Nanobody variants against RuvC

The target is the crossover junction endodeoxyribonuclease RuvC from Thermosynechococcus vestitus.

Target sequence: MRILGLDPGLATLGYGCIEVYRDTCQVRDFGVITTSADLPTGDRLQSLYNDLHTLIPILQPDLVALERLFFYRMSHTIGVAQARGVILLVLSQRHCPLLELTPPQVKQALTGYGNATKIEVQRAVQRELHLCTLPQPDDAADALAIALTASRHCGHING

Starting nanobody, numbered sequentially along the chain: QVQLQESGGGLVQPGGSLRLSCAASGFTGGIFRMSWVRQAPGEGREWVSAISVTTNTPAYADSVKGRFTIARDNVKNTLYLLMDSLKSDDTAVYYCAREEFTADGFQGMIIWGQGTQVTVSS

The two are predicted to dock like this:
């Protein structure tokens, strides 16, 4: 089972793809998609749309995991919501199954603590995926964490 | 076995440019990620940039974003780092790294080059 985790953002979207076989997980790929701040917002959204339509067929996920919007007092969340809207559109057009997760769910699943630090989550990702170094950049590491959390929701279903 | 060799380092003035190369030899197939990592004197290693060979998507550390460009030539099996607008803070030994992912879920493996010195002198 192949799971693609996405960490939404307009300037930077993190992606992390894992392969799940019974009780094992392997990294297939991880990285980021970026859009130029020099472009108007509509062109940035179009660029993200085009990049997602390129990325998904390359990775061929069986499931996409996405972090649910979690608003506090965040004035910069408009770009996240815009990127998330494009992601949902692309997934609908490609008939990709979707699992939504909250940040506390990701932290709890990987560390045992709902309020874990970013570095604690990243070290758990490194350990679970047998990576020699902490995954970089942070947005890609967050996307891997989302994919790993989704694998725990789905790994017992297949076994 | 894969071996990595960096070249293209040297002495440059602030605002200058360099192109680093990382030539890969041996078996170069499989699923992997190529990276540039640097180490300034007396400091730990700092991740600079990476590119996935699966999706060919580049990523950059914030400290180099907009100044550095990573590129890969599949025909030559060579990774490049184009460094523009160099600053004194960019002085370091630059390492090329290849991180391999195994299909069977066994441990990942990272292969390092020997490094190339970049010195930005003001």
């Amino acid at each position: 089972m192949r799971i693609l985790g996405l960490d939404p953002g307009l300037a930077t979207l993190g992606y992390g793809c894992i392969e799940v076989y019974r009780d094992t997980c392997q990294v297939r790929d991880f990285g980021v998609i970026t859009t130029s701040a020099d472009l108007p917002t509509g062109d940035r959204l179009q660029s993200l749309y085009n990049d997602l339509h390129t990325l998904i067929p390359i990775l061929q996920p069986d499931l996409v995991a996405l972090e649910r919007l979690f608003f506090y007092r965040m004035s910069h969340t408009i770009g996240v919501a815009q990127a998330r809207g494009v992601i949902l559109l692309v997934l609908s057009q490609r008939h990709c199954p979707l699992l939504e997760l909250t940040p506390p769910q990701v932290k709890q699943a990987l560390t045992g603590y709902g309020n874990a630090t970013k570095i604690e989550v990243q070290r758990a990702v490194q350990r679970e995926l047998h990576l020699c170094t902490l995954p970089q950049p942070d947005d890609a590491a967050d996307a891997l964490a989302i994919a790993l959390t989704a694998s725990r929701h789905c790994g017992h279903i297949n076994g | 076995q894969v071996q990595l060799q960096e070249s293209g380092g040297g002495l440059v003035q602030p605002g200058g440019s360099l192109r680093l190369s990382c030539a890969a030899s041996g078996f170069t197939g499989g699923i992997f990620r190529m990276s540039w990592v640097r180490q300034a004197p007396g400091e730990g290693r700092e991740w600079v940039s990476a590119i996935s060979v699966t999706t060919n998507t580049p990523a950059y550390a914030d400290s180099v974003k907009g100044r550095f460009t990573i590129a890969r030539d599949n025909v030559k099996n060579t990774l490049y780092l184009l460094m523009d607008s160099l600053k004194s803070d960019d002085t370091a030994v630059y390492y090329c790294a290849r991180e391999e992912f195994t299909a069977d879920g066994f441990q990942g493996m990272i292969i390092w080059g020997q490094g190339t010195q970049v010195t930005v002198s003001s």

Every structure and outcome here is a computed view of the interface, not a laboratory measurement.

1. What does R33D+F101V do to the starting nanobody? The pair is computed to be unfavorable. It reverses a charge in CDR1 and removes an aromatic ring from CDR3. Neither design can be placed reliably on RuvC, so contacts cannot explain the result.

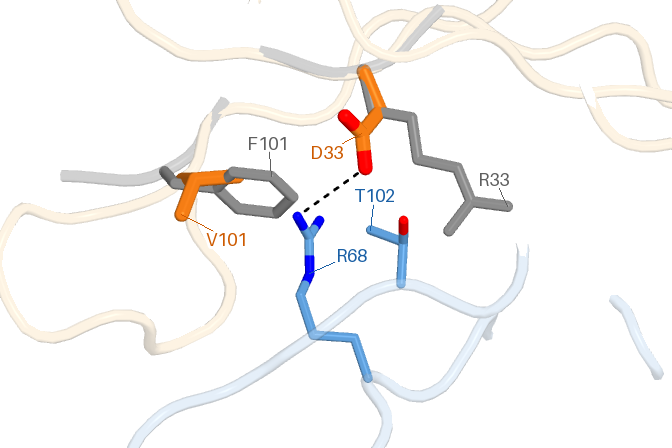
R33D+F101V with the old binder laid onto the new pose: old side chains are gray, new ones orange, and target R68 and T102 blue. Each close-up shows one of several predicted models, with close polar atoms joined by dashes; the text counts only contacts that most of the models share.

2. How does G108R fare? It is expected to reduce affinity relative to the start. A flexible CDR3 glycine becomes a long, positively charged arginine, but both poses are uncertain and the cause stays open.

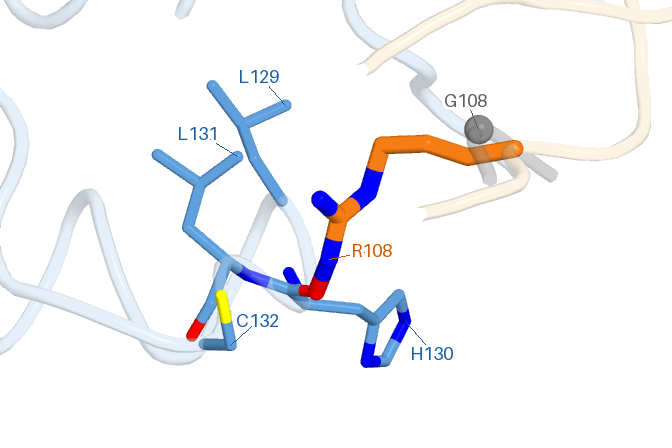
G108R near target L129, H130, L131 and C132, with the old binder overlaid on the new pose.

3. What comes of I31D in CDR1? This design is predicted to bind more weakly than the start. It trades a hydrophobic side chain for an acidic one, with no dependable contacts to interpret.

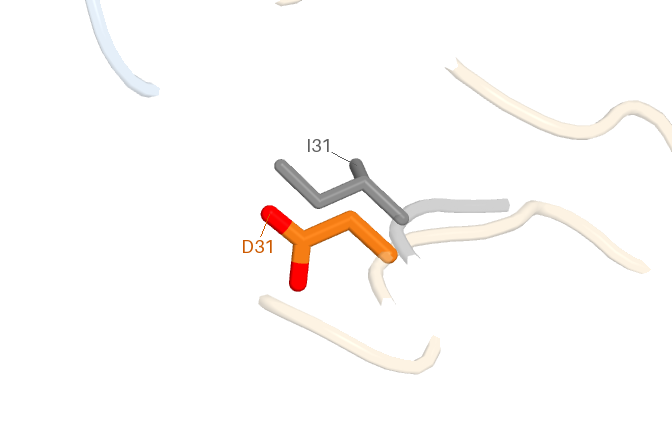
I31D, with the old binder overlaid on the new pose and no target residue in range.

4. Does R33T+A103L help or hurt? The result is a predicted loss. CDR1 gives up a positive charge while CDR3 gains hydrophobic bulk. The binding mode remains unresolved, and the two effects cannot be separated.

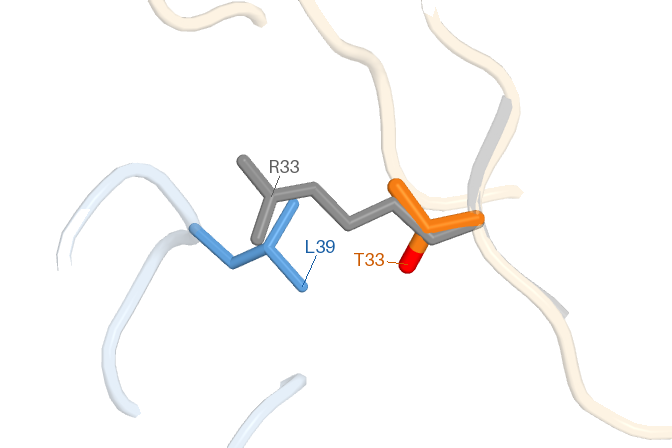
R33T near target L39, with the old binder overlaid on the new pose.

5. What about A59L+Q107S? Together they are expected to reduce affinity. A CDR2 side chain grows and a polar CDR3 side chain shortens, but no trustworthy pose shows which matters.

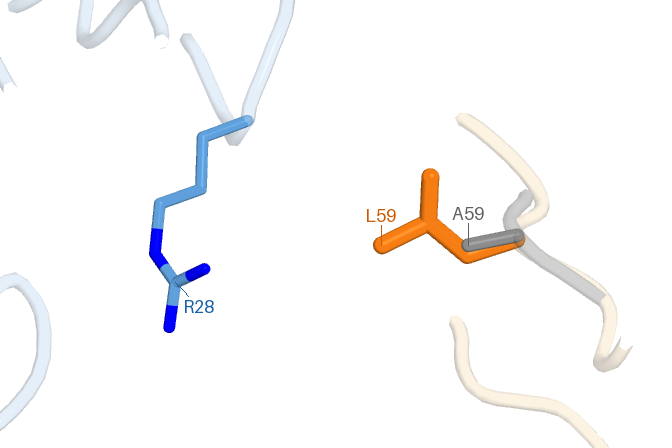
A59L near target R28, with the old binder overlaid on the new pose.

6. How does R33S compare with the start? It is computed to be unfavorable, so the start remains the current lead. This mutation isolates the CDR1 arginine and suggests that its length or charge is useful, although its partners cannot be assigned.

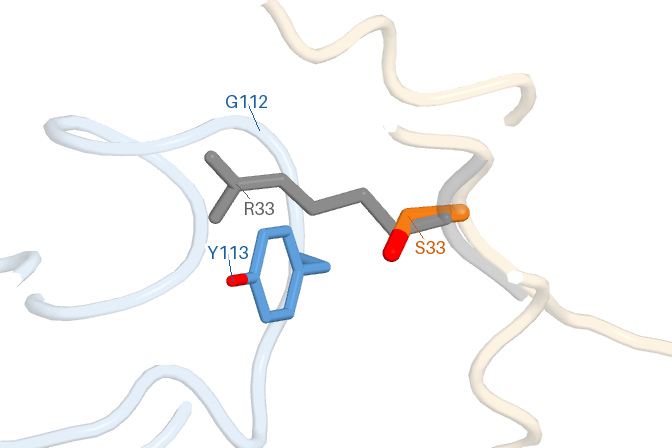
R33S near target G112 and Y113, with the old binder overlaid on the new pose.

7. What happens with F106W in CDR3? The design is predicted to bind far more tightly and becomes the current lead. The nanobody now adopts a well-defined pose, yet the tryptophan only grazes target loop residue H130. So little contact does not explain the change; the larger ring may instead help shape CDR3.

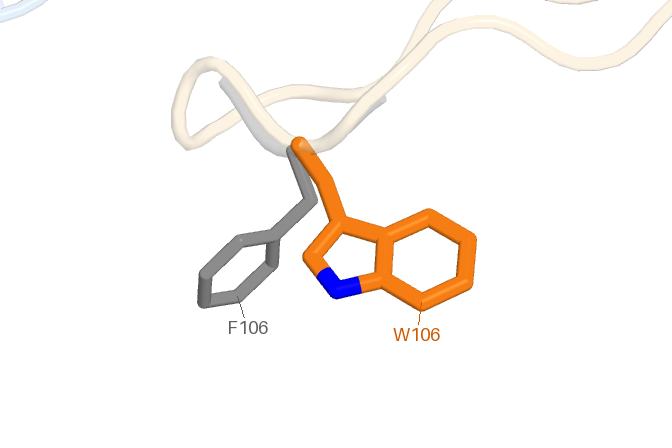
F106W, with no target residue close enough to be drawn.

8. What is the effect of T55I in CDR2? It brings a large predicted loss against the current lead. The threonine hydrogen-bonds to target Y15 and D29 and rests against the target's helical L55 and L59. Isoleucine lies against target Y15, T54 and L55 but has no hydroxyl, and binder Q107 also loses its bond to the target H130 backbone. Giving up these bonds without replacement is a plausible cost.

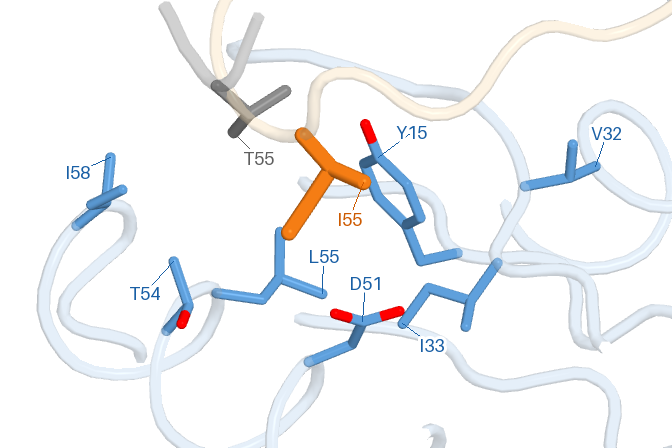
T55I among target Y15, V32, I33, D51, T54, L55 and I58.

9. Does P58G in CDR2 help or hurt? It is expected to enhance affinity and joins F106W in the current lead. Proline and glycine alike only brush target V32, and the backbone of binder T102 loses a hydrogen bond to target Q26. The contacts do not account for the gain, though a freer backbone might let CDR2 settle better.

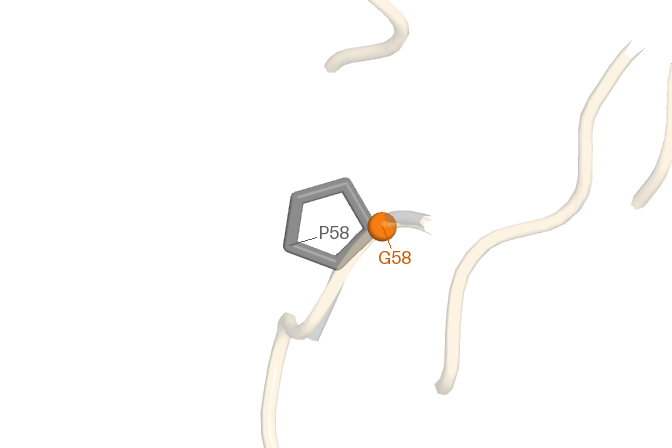
P58G, with no target residue near enough to show.

10. How does T57V in CDR2 fare? It is computed to be strongly unfavorable. The threonine hydrogen-bonds to target Y15, whereas the valine design has no reliable placement. Since the side chains are similar in shape, the hydroxyl probably matters in the current lead.

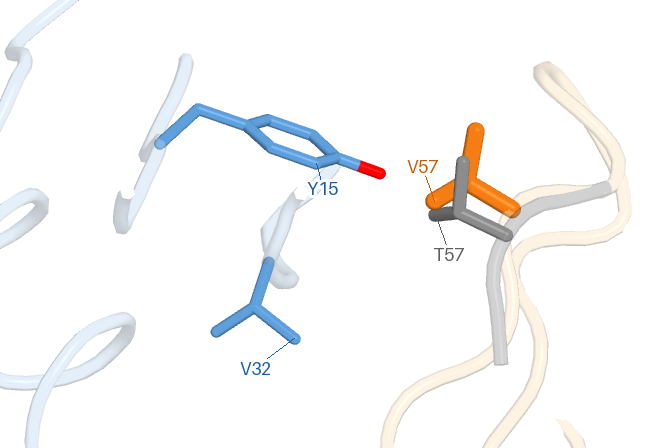
T57V beside target Y15 and V32.

11. What does E99F do in CDR3? The design is predicted to bind far more weakly. Glutamate accepts a hydrogen bond from the backbone of target C132, and with phenylalanine the pose becomes uncertain. A bulky nonpolar ring presumably cannot stand in for a carboxylate against this loop.

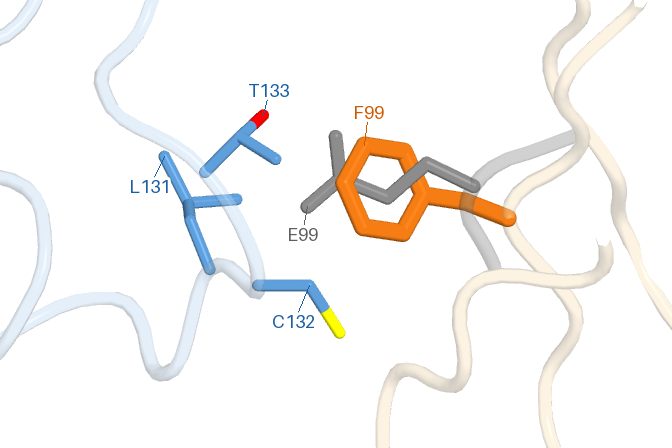
E99F laid onto the earlier design's pose, beside target L131, C132 and T133.

12. What comes of I31L+T55I? The pair gives a predicted gain and is carried into the current lead. In CDR1, leucine leans on target R28 as isoleucine did. Binder position 55 trades a hydrogen bond to target Y15 and packing with L55 and L59 for nonpolar contact with target Y15, I33 and L55. Binder T57 also loses its bond to Y15, but new hydrogen bonds link binder S52 to target Y15, the binder T54 backbone to target D29, and binder R33 to the target F30 backbone. This rearrangement may explain why T55I is tolerated here, unlike in design 8. Both I31L and P58G are new since then, so no single mutation earns the credit.

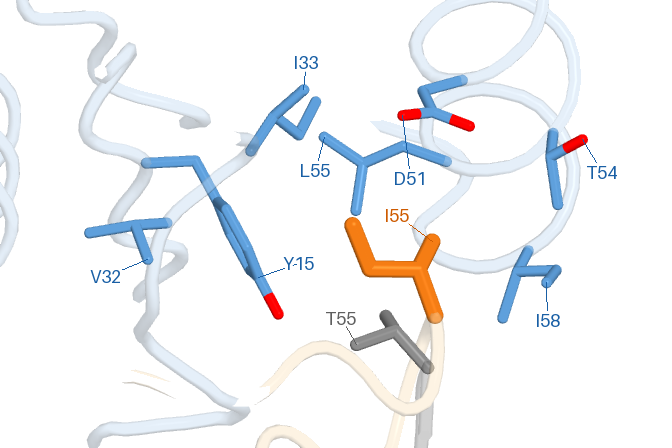
T55I surrounded by target Y15, V32, I33, D51, T54, L55 and I58.

13. How does R33Y+T57E compare with the current lead? It is expected to reduce affinity sharply, and the pose is no longer dependable. Binder R33 lies against target F30 and hydrogen-bonds to the backbones of F30 and Q136, while binder T57 sits against target V32. Tyrosine may fail to bridge those backbones, or glutamate may suit the nonpolar valine poorly.

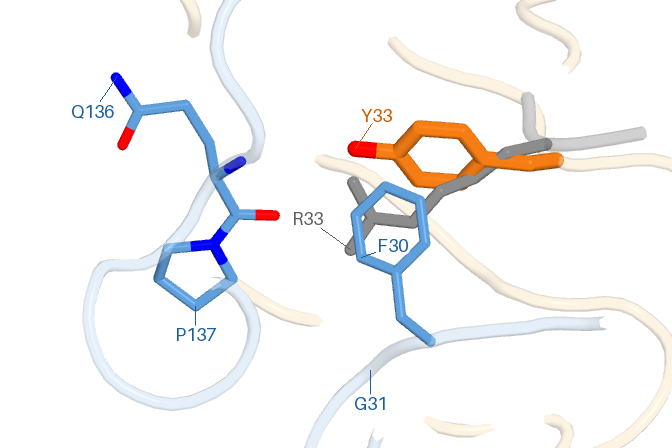
R33Y laid onto the earlier design's pose, near target F30, G31, Q136 and P137.

14. What happens with S52D+F101P? A large predicted loss follows, with no settled binding mode. In CDR2, S52 hydrogen-bonds to target Y15 and D29; in CDR3, F101 nestles against target V27, R28, F30 and L131. Aspartate could repel D29, while proline removes the aromatic surface and constrains the loop. Either or both could be responsible.

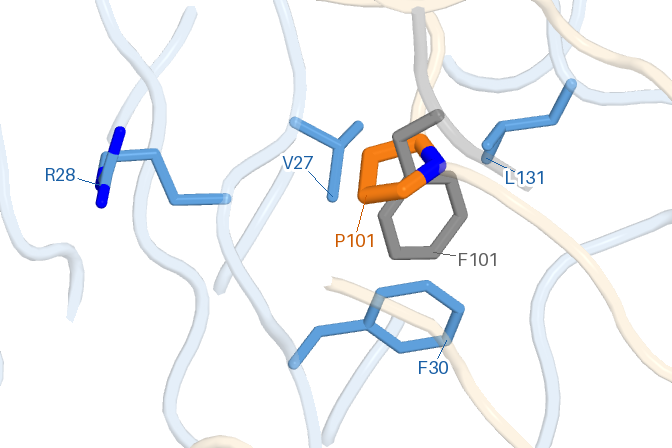
F101P laid onto the earlier design's pose, near target V27, R28, F30 and L131.

15. What is the effect of D104S in CDR3? It is computed to be highly unfavorable. Neither residue keeps a steady contact with RuvC, so direct contacts offer no explanation. Elsewhere, binder T57 leaves target V32 and binder Q107 loses its bond to the target H130 backbone, suggesting an indirect effect through loop shape.

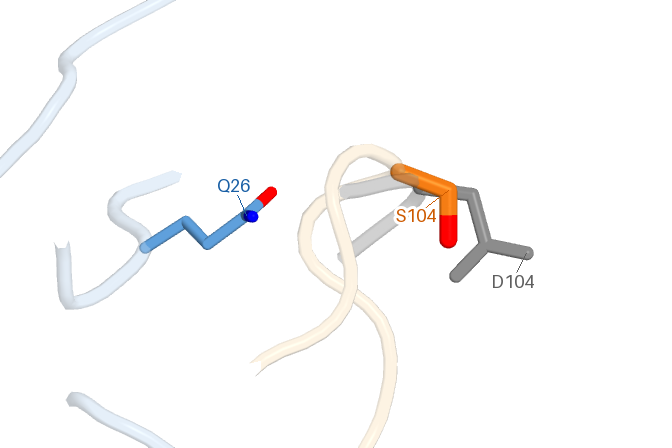
D104S with target Q26.

16. Does F101Q help or hurt? The design is predicted to bind much more weakly and cannot be positioned with confidence. Polar, flexible glutamine probably cannot replace the ring against the largely nonpolar patch of target V27, R28, F30 and L131. The paired designs with valine or proline here fit that reading.

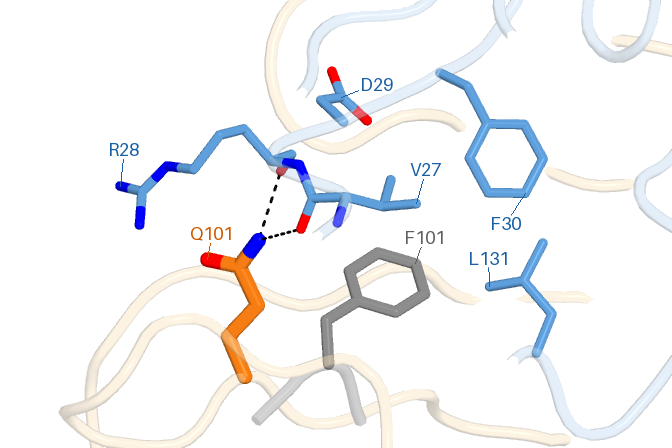
F101Q beside target V27, R28, D29, F30 and L131.

17. How does E99D fare? It is expected to reduce affinity greatly. Glutamate runs along target L131 and C132 and hydrogen-bonds to the C132 backbone and T133, while aspartate leaves the pose in doubt. The charge is unchanged, so reach appears to matter as well as the polarity removed by E99F.

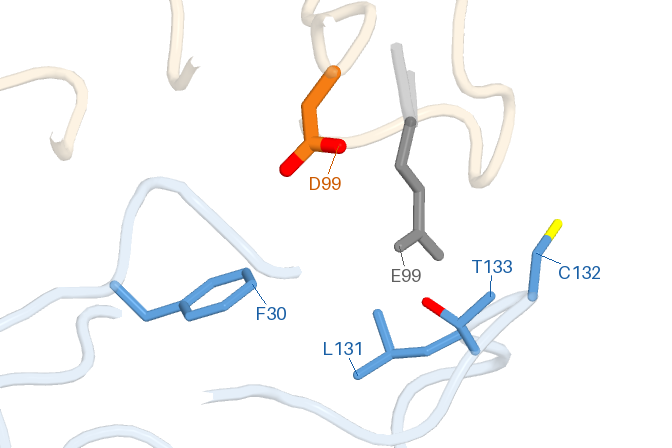
E99D beside target F30, L131, C132 and T133.

18. What does V53R do in CDR2? It produces a large predicted loss. Valine only skims target D29. Arginine presses against D29, bonds to it through its own backbone and hydrogen-bonds to the target R28 backbone, but brings its charge close to the positive R28 side chain. Binder T57 gains contact with target T34, yet binder L31 leaves target R28, and binder E99 loses its packing with target L131 and its bond to the C132 backbone. Repulsion and these disruptions likely outweigh the additions.

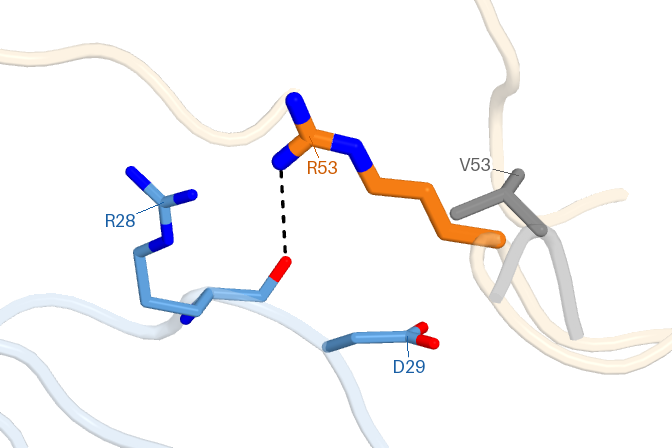
V53R beside target R28 and D29.

The best overall is design 12, which carries I31L+T55I+P58G+F106W and is predicted to bind far more tightly than the start, with a confidently modelled interface.

Its sequence: QVQLQESGGGLVQPGGSLRLSCAASGFTGGLFRMSWVRQAPGEGREWVSAISVTINTGAYADSVKGRFTIARDNVKNTLYLLMDSLKSDDTAVYYCAREEFTADGWQGMIIWGQGTQVTVSS

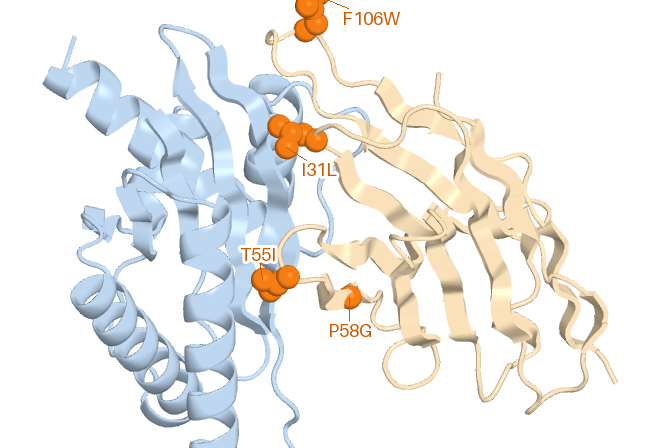
The whole final complex, with the target pale blue, the binder pale orange and side chains that differ from the start as orange spheres.

The predictions favor a binder that combines nonpolar packing with hydrogen bonds across RuvC's strands, a neighboring helix and the loop from H130 to P137. The best-supported binder side chains are an aromatic F101 on the patch around target F30, a long R33 donating bonds to the target backbone, and E99 with enough reach for target C132 and T133. Binder Q107 and G108 bond to the target H130 backbone, while binder W47, A59 and I110 cover more of that loop.

In CDR2, the predictions favor small polar residues, here S52 and T54, that satisfy target Y15 and D29. Hydrophobic I55 is favored only in the design that supplies those bonds and also carries L31 and G58. Binder W106, G58 and D104 are preferred despite little or no direct contact. The changes to avoid are removing the ring at binder position 101, replacing R33, shortening E99 or making it nonpolar, placing positive charge beside target R28, and dropping hydrogen bonds to target Y15 or D29 without a substitute.